The binder covered a surface of the target, a DUF4304 domain-containing protein, made up mostly of strands and loops, where hydrophobic side chains lay among charged residues and exposed backbone groups.

Target sequence: MDSKEFKIVFGEIAKENNYLKAFGGWYLESSECLAVLELQKSTYGDYYMLNIKVFIQGSFDREYHPTKQLIKSPIGDVTKQVIDDILALDRPMSDDLRIEKLKELFKDTITPFVSKLMTKRSIIEAESKGEIKLLSSVKKELEKLLV

Starting minibinder, 63 residues: MSKEEKIFKLLVELIASNFGIEEEDAEKILKKVWKELKPPPPESEEDIKLFFRKLQQKIPPKL

This is the structural model for those sequences.
């Protein structure tokens, strides 16, 4: 599977998981948050890093929309990078196995992580349980927004 | 706290959040990558974003 085919397959699985495509990335919205999936190609080899970014509506006095600048931003209010052999096209793996593993990555890693971050309250709960680490500036913004 | 100290702390927090690691370990990564890249001191949000993008490239695929 080459780089172009991989992005097509990734996008098909993202769509199956209710993501919408925009500007070469994918996003999911709730009333309170916007989550972005970005595939970042390594400059060191034929592999990708998956960047998961969440933006909290109202944080830093902003409304967040799925614009090119947002989709391609290196940083969200919550930012997590997923690194996995499934994303490494220079590793031997059959196309069928890679597709199966990508579906598992969505089910077991991406969806559980993103679902915890789609409301302001759930983000605070995830931080209190040690499941994520918040920037101190983001924690202050959440406290302000939940007054 | 100085502007440089605030930016350093922000970058430590970003690395810790991005990789799900303790701030002590994130600080070690930041110091190593900073010595390798030798960036000019970041002064703006855009400078921080550019540095962080380069840092993401330095981390091995099996962390």
């Amino acid at each position: 599977m080459d780089s172009k085919e991989f992005k097509i397959v990734f996008g098909e699985i993202a769509k199956e998981n209710n993501y919408l495509k925009a500007f070469g990335g994918w996003y999911l919205e709730s009333s309170e948050c916007l989550a972005v999936l970005e595939l970042q190609k390594s400059t060191y080899g034929d592999y990708y890093m998956l960047n998961i970014k969440v933006f909290i509506q109202g944080s830093f006095d902003r409304e967040y929309h799925p614009t090119k600048q947002l989709i391609k931003s290196p940083i969200g209010d919550v930012t997590k990078q997923v690194i996995d052999d499934i994303l490494a096209l220079d590793r031997p793996m059959s196309d069928d196995l890679r597709i199966e593993k990508l579906k598992e990555l969505f089910k077991d890693t991406i969806t559980p992580f993103v679902s915890k971050l789609m409301t302001k309250r759930s983000i605070i709960e995830a931080e209190s349980k040690g499941e994520i680490k918040l920037l101190s500036s983001v924690k202050k913004e959440l406290e302000k927004l939940l007054v | 706290m100085s502007k440089e100290e605030k930016i350093f702390k922000l970058l430590v927090e970003l690395i810790a959040s991005n990789f799900g690691i303790e701030e002590e370990d994130a600080e070690k990564i930041l110091k190593k990558v900073w010595k390798e890249l030798k960036p000019p001191p970041p002064e703006s949000e855009e400078d921080i974003k550019l540095f962080f993008r380069k840092l993401q490239q330095k981390i091995p695929p099996k962390l």

All structures were predicted, and the binding outcomes were computed from their interfaces rather than measured. Initially, the binder's first helix lay against target Ile75, Thr79, Gln81 and Leu135, while its third helix met Pro74 and the region from Glu38 to Tyr47. Every swap was made in the binder, and each design was compared with the best design so far.

Swapping isoleucine 21 to valine was predicted to give better binding. Either side chain at this loop position only grazed target Lys133, and binder Asn18 lost a hydrogen bond to the target's Gln81 backbone, so the contacts did not explain the gain. Val21 was carried forward.

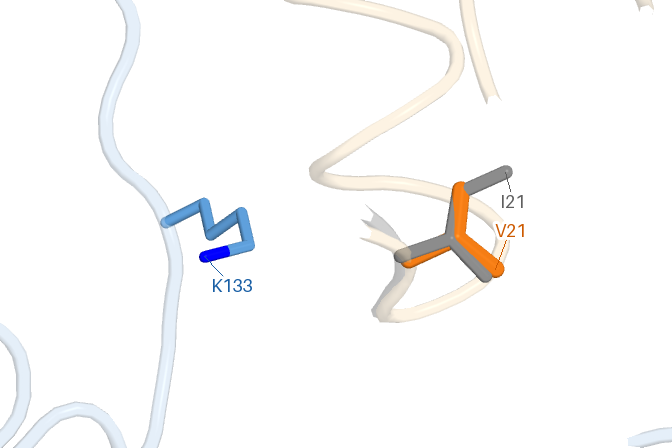
Isoleucine 21 to valine beside target Lys133, with the old side chain gray, the new one orange and target residues blue. In every panel, a dashed line is a polar contact in that particular model; only those that persist from model to model count as bonds in the text.

Glutamate 22 to tyrosine, together with lysine 58 to tryptophan, was inferior by the score. The binder's loop lost its salt bridge to target Lys133, and Trp58, like the lysine, scarcely reached target Tyr44. The missing charge pair may have mattered, but neither swap was tested alone.

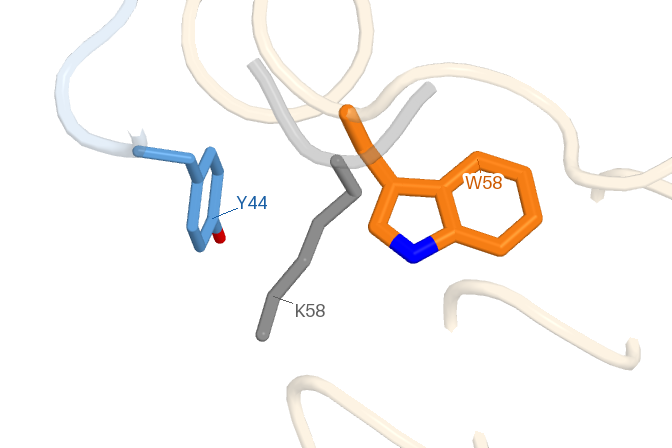
Lysine 58 to tryptophan near target Tyr44.

With glutamine 56 to arginine, the design was predicted to bind far more weakly. This third-helix position still touched target Gln81 and gained hydrogen bonds to Asn51 and the Pro74 backbone. However, binder Arg53 lost its hydrogen bonds to target Gln40 and Lys72, suggesting that another long, positive side chain a turn away disturbed it.

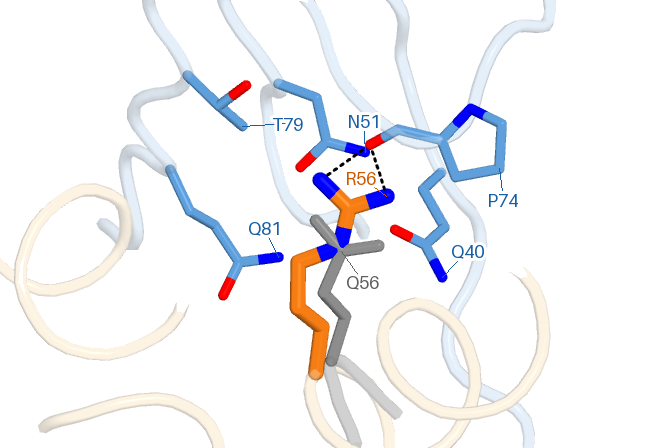
Glutamine 56 to arginine among target Asn51, Pro74 and Gln81.

The calculation strongly disfavored arginine 53 to threonine combined with glutamine 57 to serine. Arg53 had formed a salt bridge with target Glu38, and Gln57 had hydrogen-bonded to target Lys41 and Thr43. The shorter replacements probably could not span these gaps, and the binder could not be placed reliably.

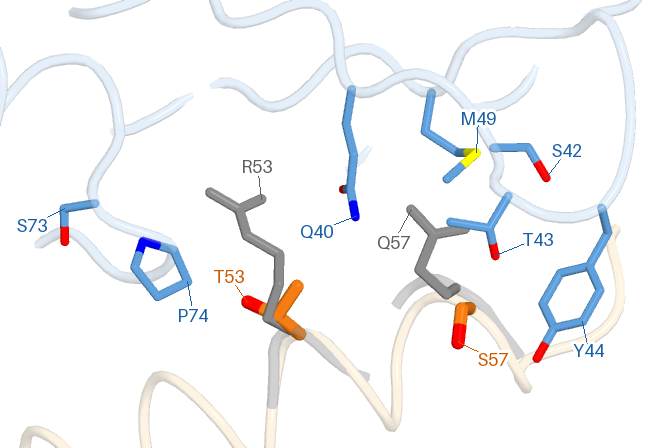
Arginine 53 to threonine and glutamine 57 to serine, overlaid on the earlier pose near target Gln40, Thr43 and Pro74.

A design carrying serine 17 to glutamate and glutamate 45 to aspartate was expected to be a much weaker binder. Its position on the target was uncertain. Ser17 had hydrogen-bonded to the target backbone at Thr79 and Lys133, whereas Glu45 only brushed target Arg62, making added bulk and charge at 17 the likelier, though unproven, cause.

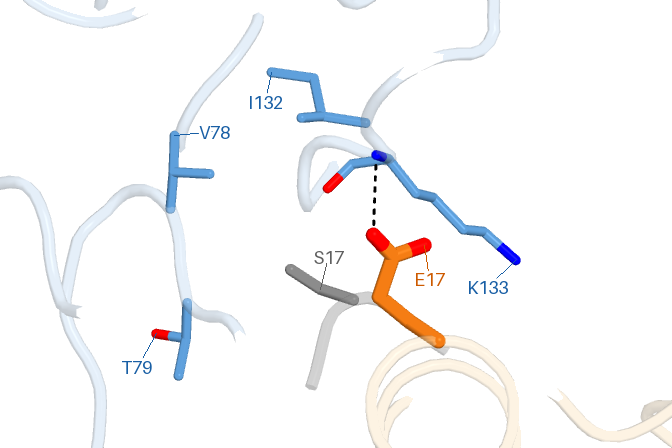
Serine 17 to glutamate near target Thr79 and Lys133.

Glutamine 56 to alanine was far inferior by the score. Contact with target Gln81 disappeared, and binder Asn18, Arg53 and Gln57 each lost a hydrogen bond to the target backbone. The glutamine may therefore have helped seat both helices.

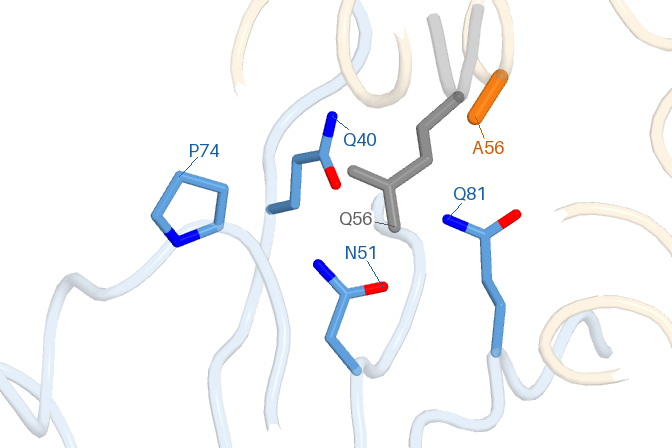
Glutamine 56 to alanine beside target Pro74 and Gln81.

With proline 61 to leucine, predicted binding was about the same. Packing at the end of the third helix moved from target Tyr47 to Tyr44. Binder Pro60 gained contact with target Ile83, but Arg53 and Gln57 lost hydrogen bonding, in an apparently even trade. The swap was set aside.

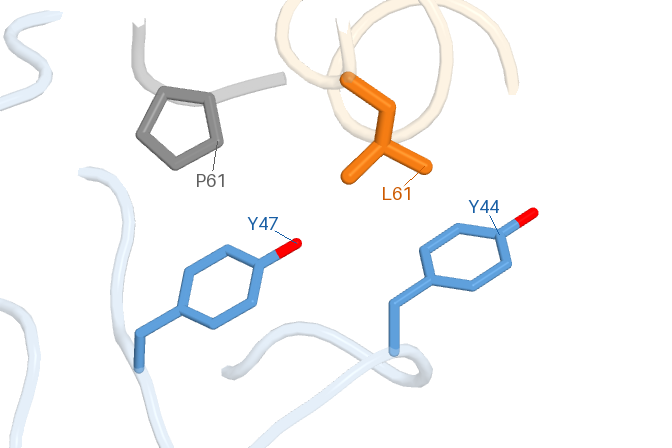
Proline 61 to leucine near target Tyr44 and Tyr47, with the old binder overlaid on the new pose.

The design combining lysine 9 to phenylalanine, leucine 10 to phenylalanine, leucine 14 to methionine and arginine 53 to serine was predicted to bind far worse. No dependable arrangement emerged. Positions 9 and 10 had been peripheral, but Leu14 had rested on target Ile75 and Leu135, and serine could not replace the charge of Arg53. The individual effects could not be separated.

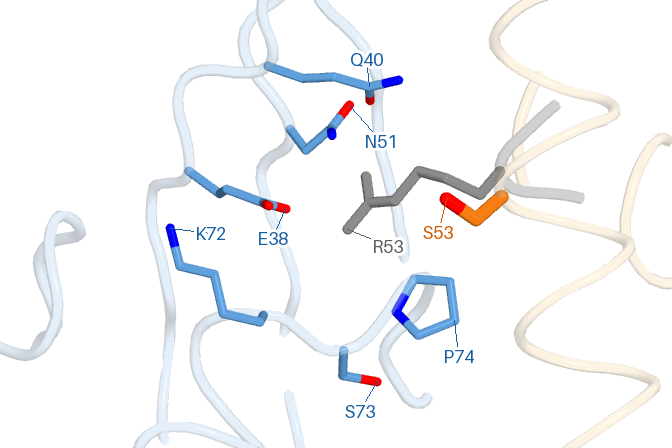
Arginine 53 to serine near target Glu38, Gln40 and Pro74.

Arginine 53 to glutamate was heavily disfavored by the calculation, and the complex could not be modelled with confidence. Reversing the charge would set an acid opposite target Glu38, plausibly turning attraction into repulsion. The target's nearby Lys53 evidently did not compensate.

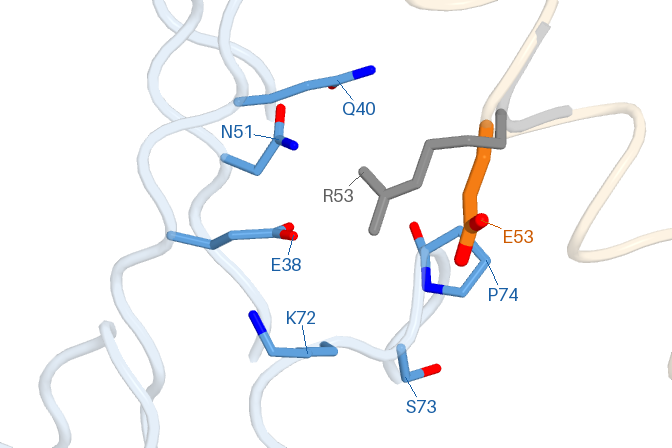
Arginine 53 to glutamate, overlaid on the earlier pose beside target Glu38, Gln40 and Pro74.

Changing glutamine 57 to leucine was expected to yield a weaker binder. Leucine leaned against target Gln40 but could not keep the hydrogen bonds to Lys41 and Thr43, suggesting that this patch preferred a polar partner.

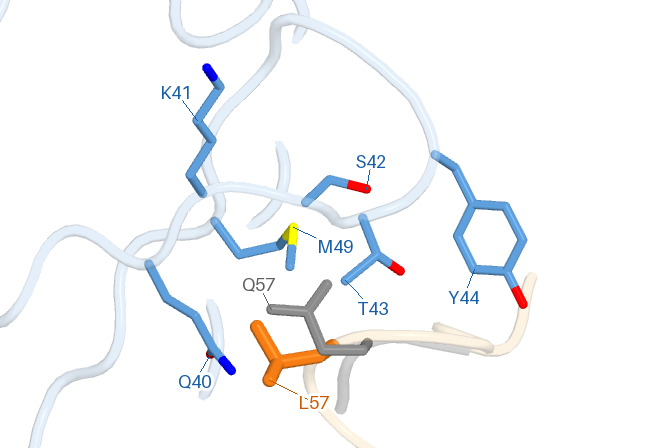
Glutamine 57 to leucine beside target Gln40, Lys41 and Thr43.

The design with glutamine 56 to histidine was predicted to bind much more weakly and lacked a trustworthy placement. The rigid ring perhaps fitted poorly where the flexible glutamine had lain against target Gln81.

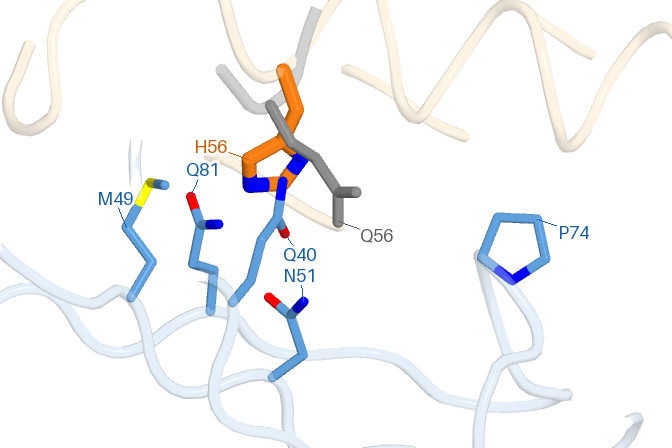
Glutamine 56 to histidine among target Asn51, Pro74 and Gln81.

Asparagine 18 to threonine was superior by the score. This first-helix residue kept its backbone hydrogen bond with target Gln81 and exchanged the one with Thr79 for packing against Thr79 and Lys80. Its compact, branched side chain may have settled better against the strand. Binder Phe19 also reached target Gln81, and binder Glu45 formed a salt bridge with target Arg62. Thr18 was retained.

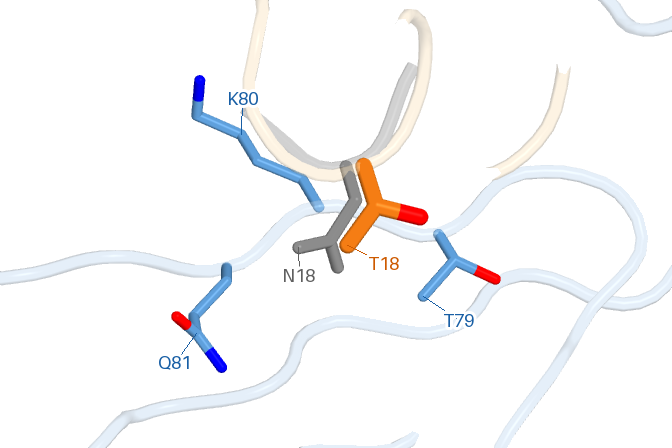
Asparagine 18 to threonine along target Thr79, Lys80 and Gln81.

Together, leucine 14 to methionine, serine 17 to threonine, arginine 53 to histidine and glutamine 57 to leucine gave much worse predicted binding. No reliable interface was found. Leu57 had already been unfavorable alone, and removing the arginine that paired with target Glu38 may have compounded the loss.

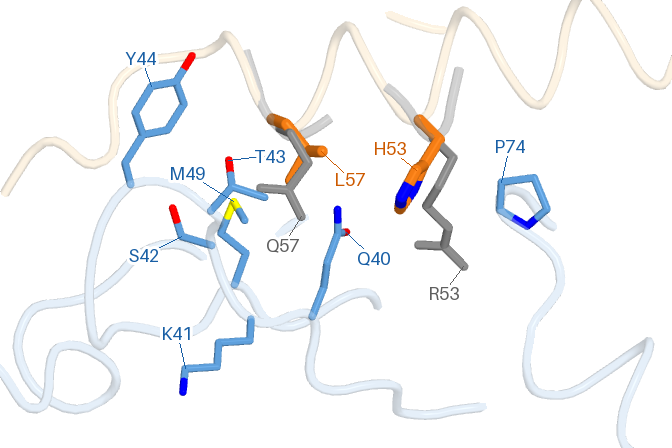
Glutamine 57 to leucine and arginine 53 to histidine near target Gln40, Thr43 and Pro74.

Arginine 53 to methionine was disfavored by the calculation. Methionine preserved contact with target Pro74 but gave up the Glu38 salt bridge and the hydrogen bond to the Lys72 backbone. Arginine thus seemed to contribute through its charged tip as well as its hydrocarbon stem.

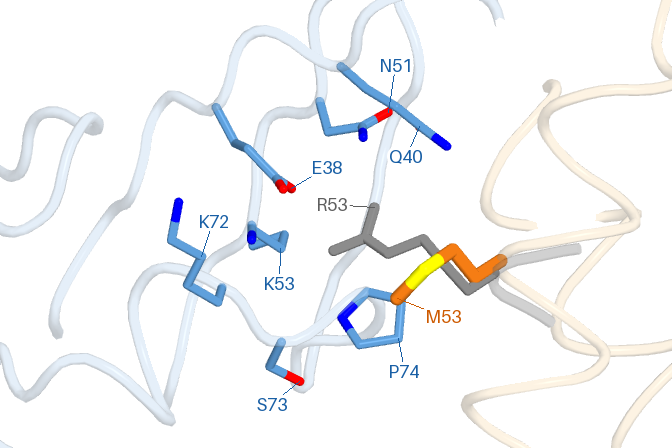
Arginine 53 to methionine near target Glu38, Lys72 and Pro74.

With phenylalanine 19 to tyrosine and glutamine 57 to aspartate, the design was predicted to bind more tightly. Tyr19 stayed against target Gln81 and added a hydrogen bond to it. Asp57 no longer bonded to target Lys41, but hydrogen-bonded to Ser42 and Thr43 and touched Tyr44; hydroxyls and backbone amides are good partners for a carboxylate. Either swap could have supplied the gain, and both were kept.

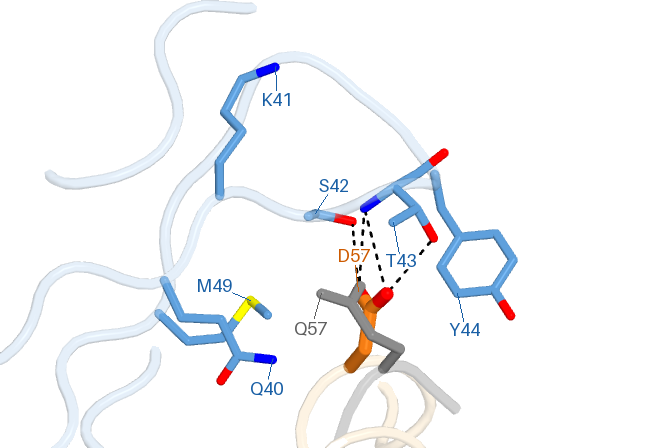
Glutamine 57 to aspartate beside target Ser42, Thr43 and Tyr44.

Leucine 14 to glutamate was expected to make a far weaker binder, and left the binding mode unresolved. The leucine had covered target Ile75 and Leu135, hydrophobic residues against which a charge would probably be costly to bury.

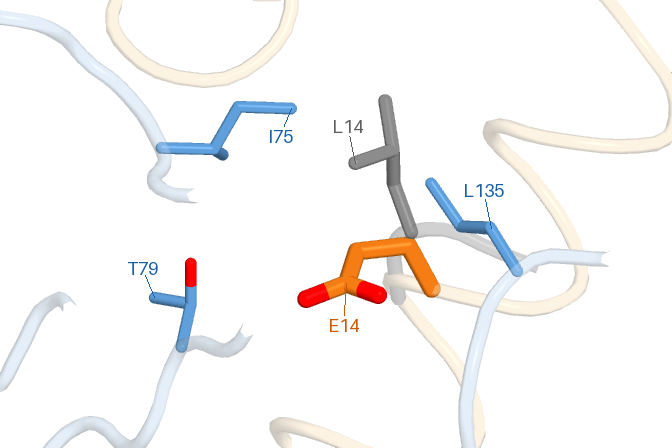
Leucine 14 to glutamate near target Ile75 and Leu135.

A design with alanine 16 to serine, serine 17 to glycine, lysine 49 to alanine and glutamine 56 to glycine was greatly inferior by the score. It could not be positioned with confidence. Lys49 and Gln56 had both contacted target Pro74, and trimming them may have stripped that support, while glycine can also loosen a helix.

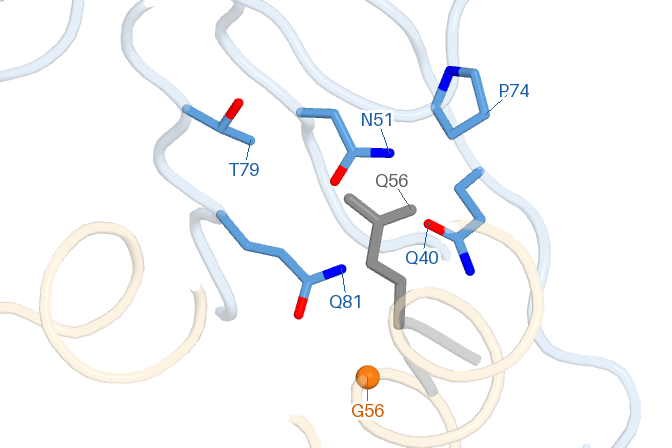
Glutamine 56 to glycine near target Pro74 and Gln81.

The calculation favored the combination of leucine 10 to tyrosine, serine 17 to glycine, proline 61 to leucine and lysine 62 to leucine. Tyr10 rested on target Leu135, which the leucine had hardly reached, and Leu61 met target Tyr44. Gly17 gave up the serine's hydrogen bond to target Lys133, and position 62 still had no steady partner. Added hydrophobic contact, including binder Tyr19 on target Ile83 and binder Phe52 on target Pro74, may have outweighed the lost bonding. No swap could be credited alone, and all four were carried forward.

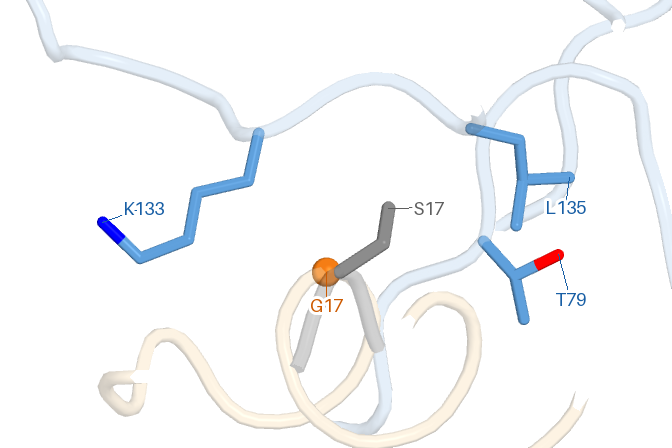
Serine 17 to glycine near target Thr79, Lys133 and Leu135.

Glutamine 56 to leucine was about level by the score. Leucine kept the backbone hydrogen bond to target Gln81 and replaced the bond to Pro74 with packing against both residues, apparently a fair exchange for a side chain of similar size. Glutamine was kept.

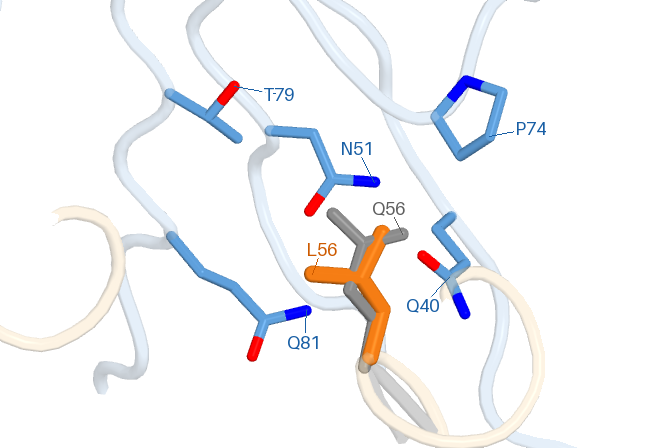
Glutamine 56 to leucine beside target Pro74 and Gln81.

The best design overall carried Tyr10, Gly17, Thr18, Tyr19, Val21, Asp57, Leu61 and Leu62. It was predicted to bind far better than the starting design, with a confidently modelled interface.

Final sequence: MSKEEKIFKYLVELIAGTYGVEEEDAEKILKKVWKELKPPPPESEEDIKLFFRKLQDKIPLLL

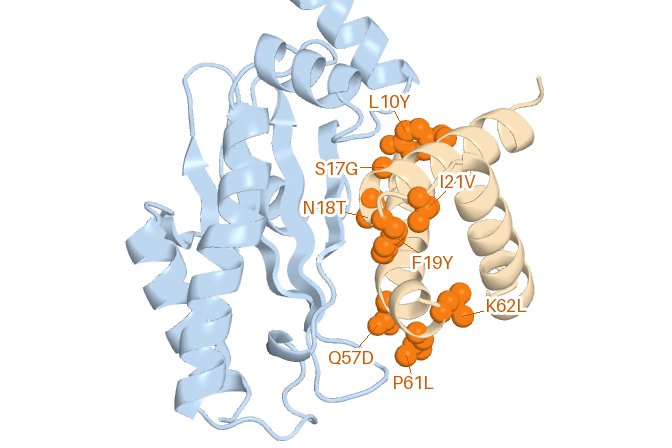
The final complex, with the target pale blue, the binder pale orange and side chains that differ from the start as orange spheres.

On the binder's third helix, the predictions favored arginine at 53 to pair with target Glu38 and lie across Pro74, with binder Phe52 packed alongside. They preferred a medium-sized, nonaromatic residue at 56, either glutamine or leucine, and a hydrogen-bonding side chain at 57 facing target Thr43. On the first helix, they favored hydrophobic Leu14 over target Ile75 and Leu135, threonine at 18 along the target strand, and an aromatic residue at 19 against target Gln81. Tyr10, Gly17, Tyr19, Asp57, Leu61 and Leu62 were favored only in combinations. The changes to avoid, by these predictions, were an acid at 14 or 53, other replacements of Arg53, leucine at 57, and a tiny, ring-bearing or long positive side chain at 56.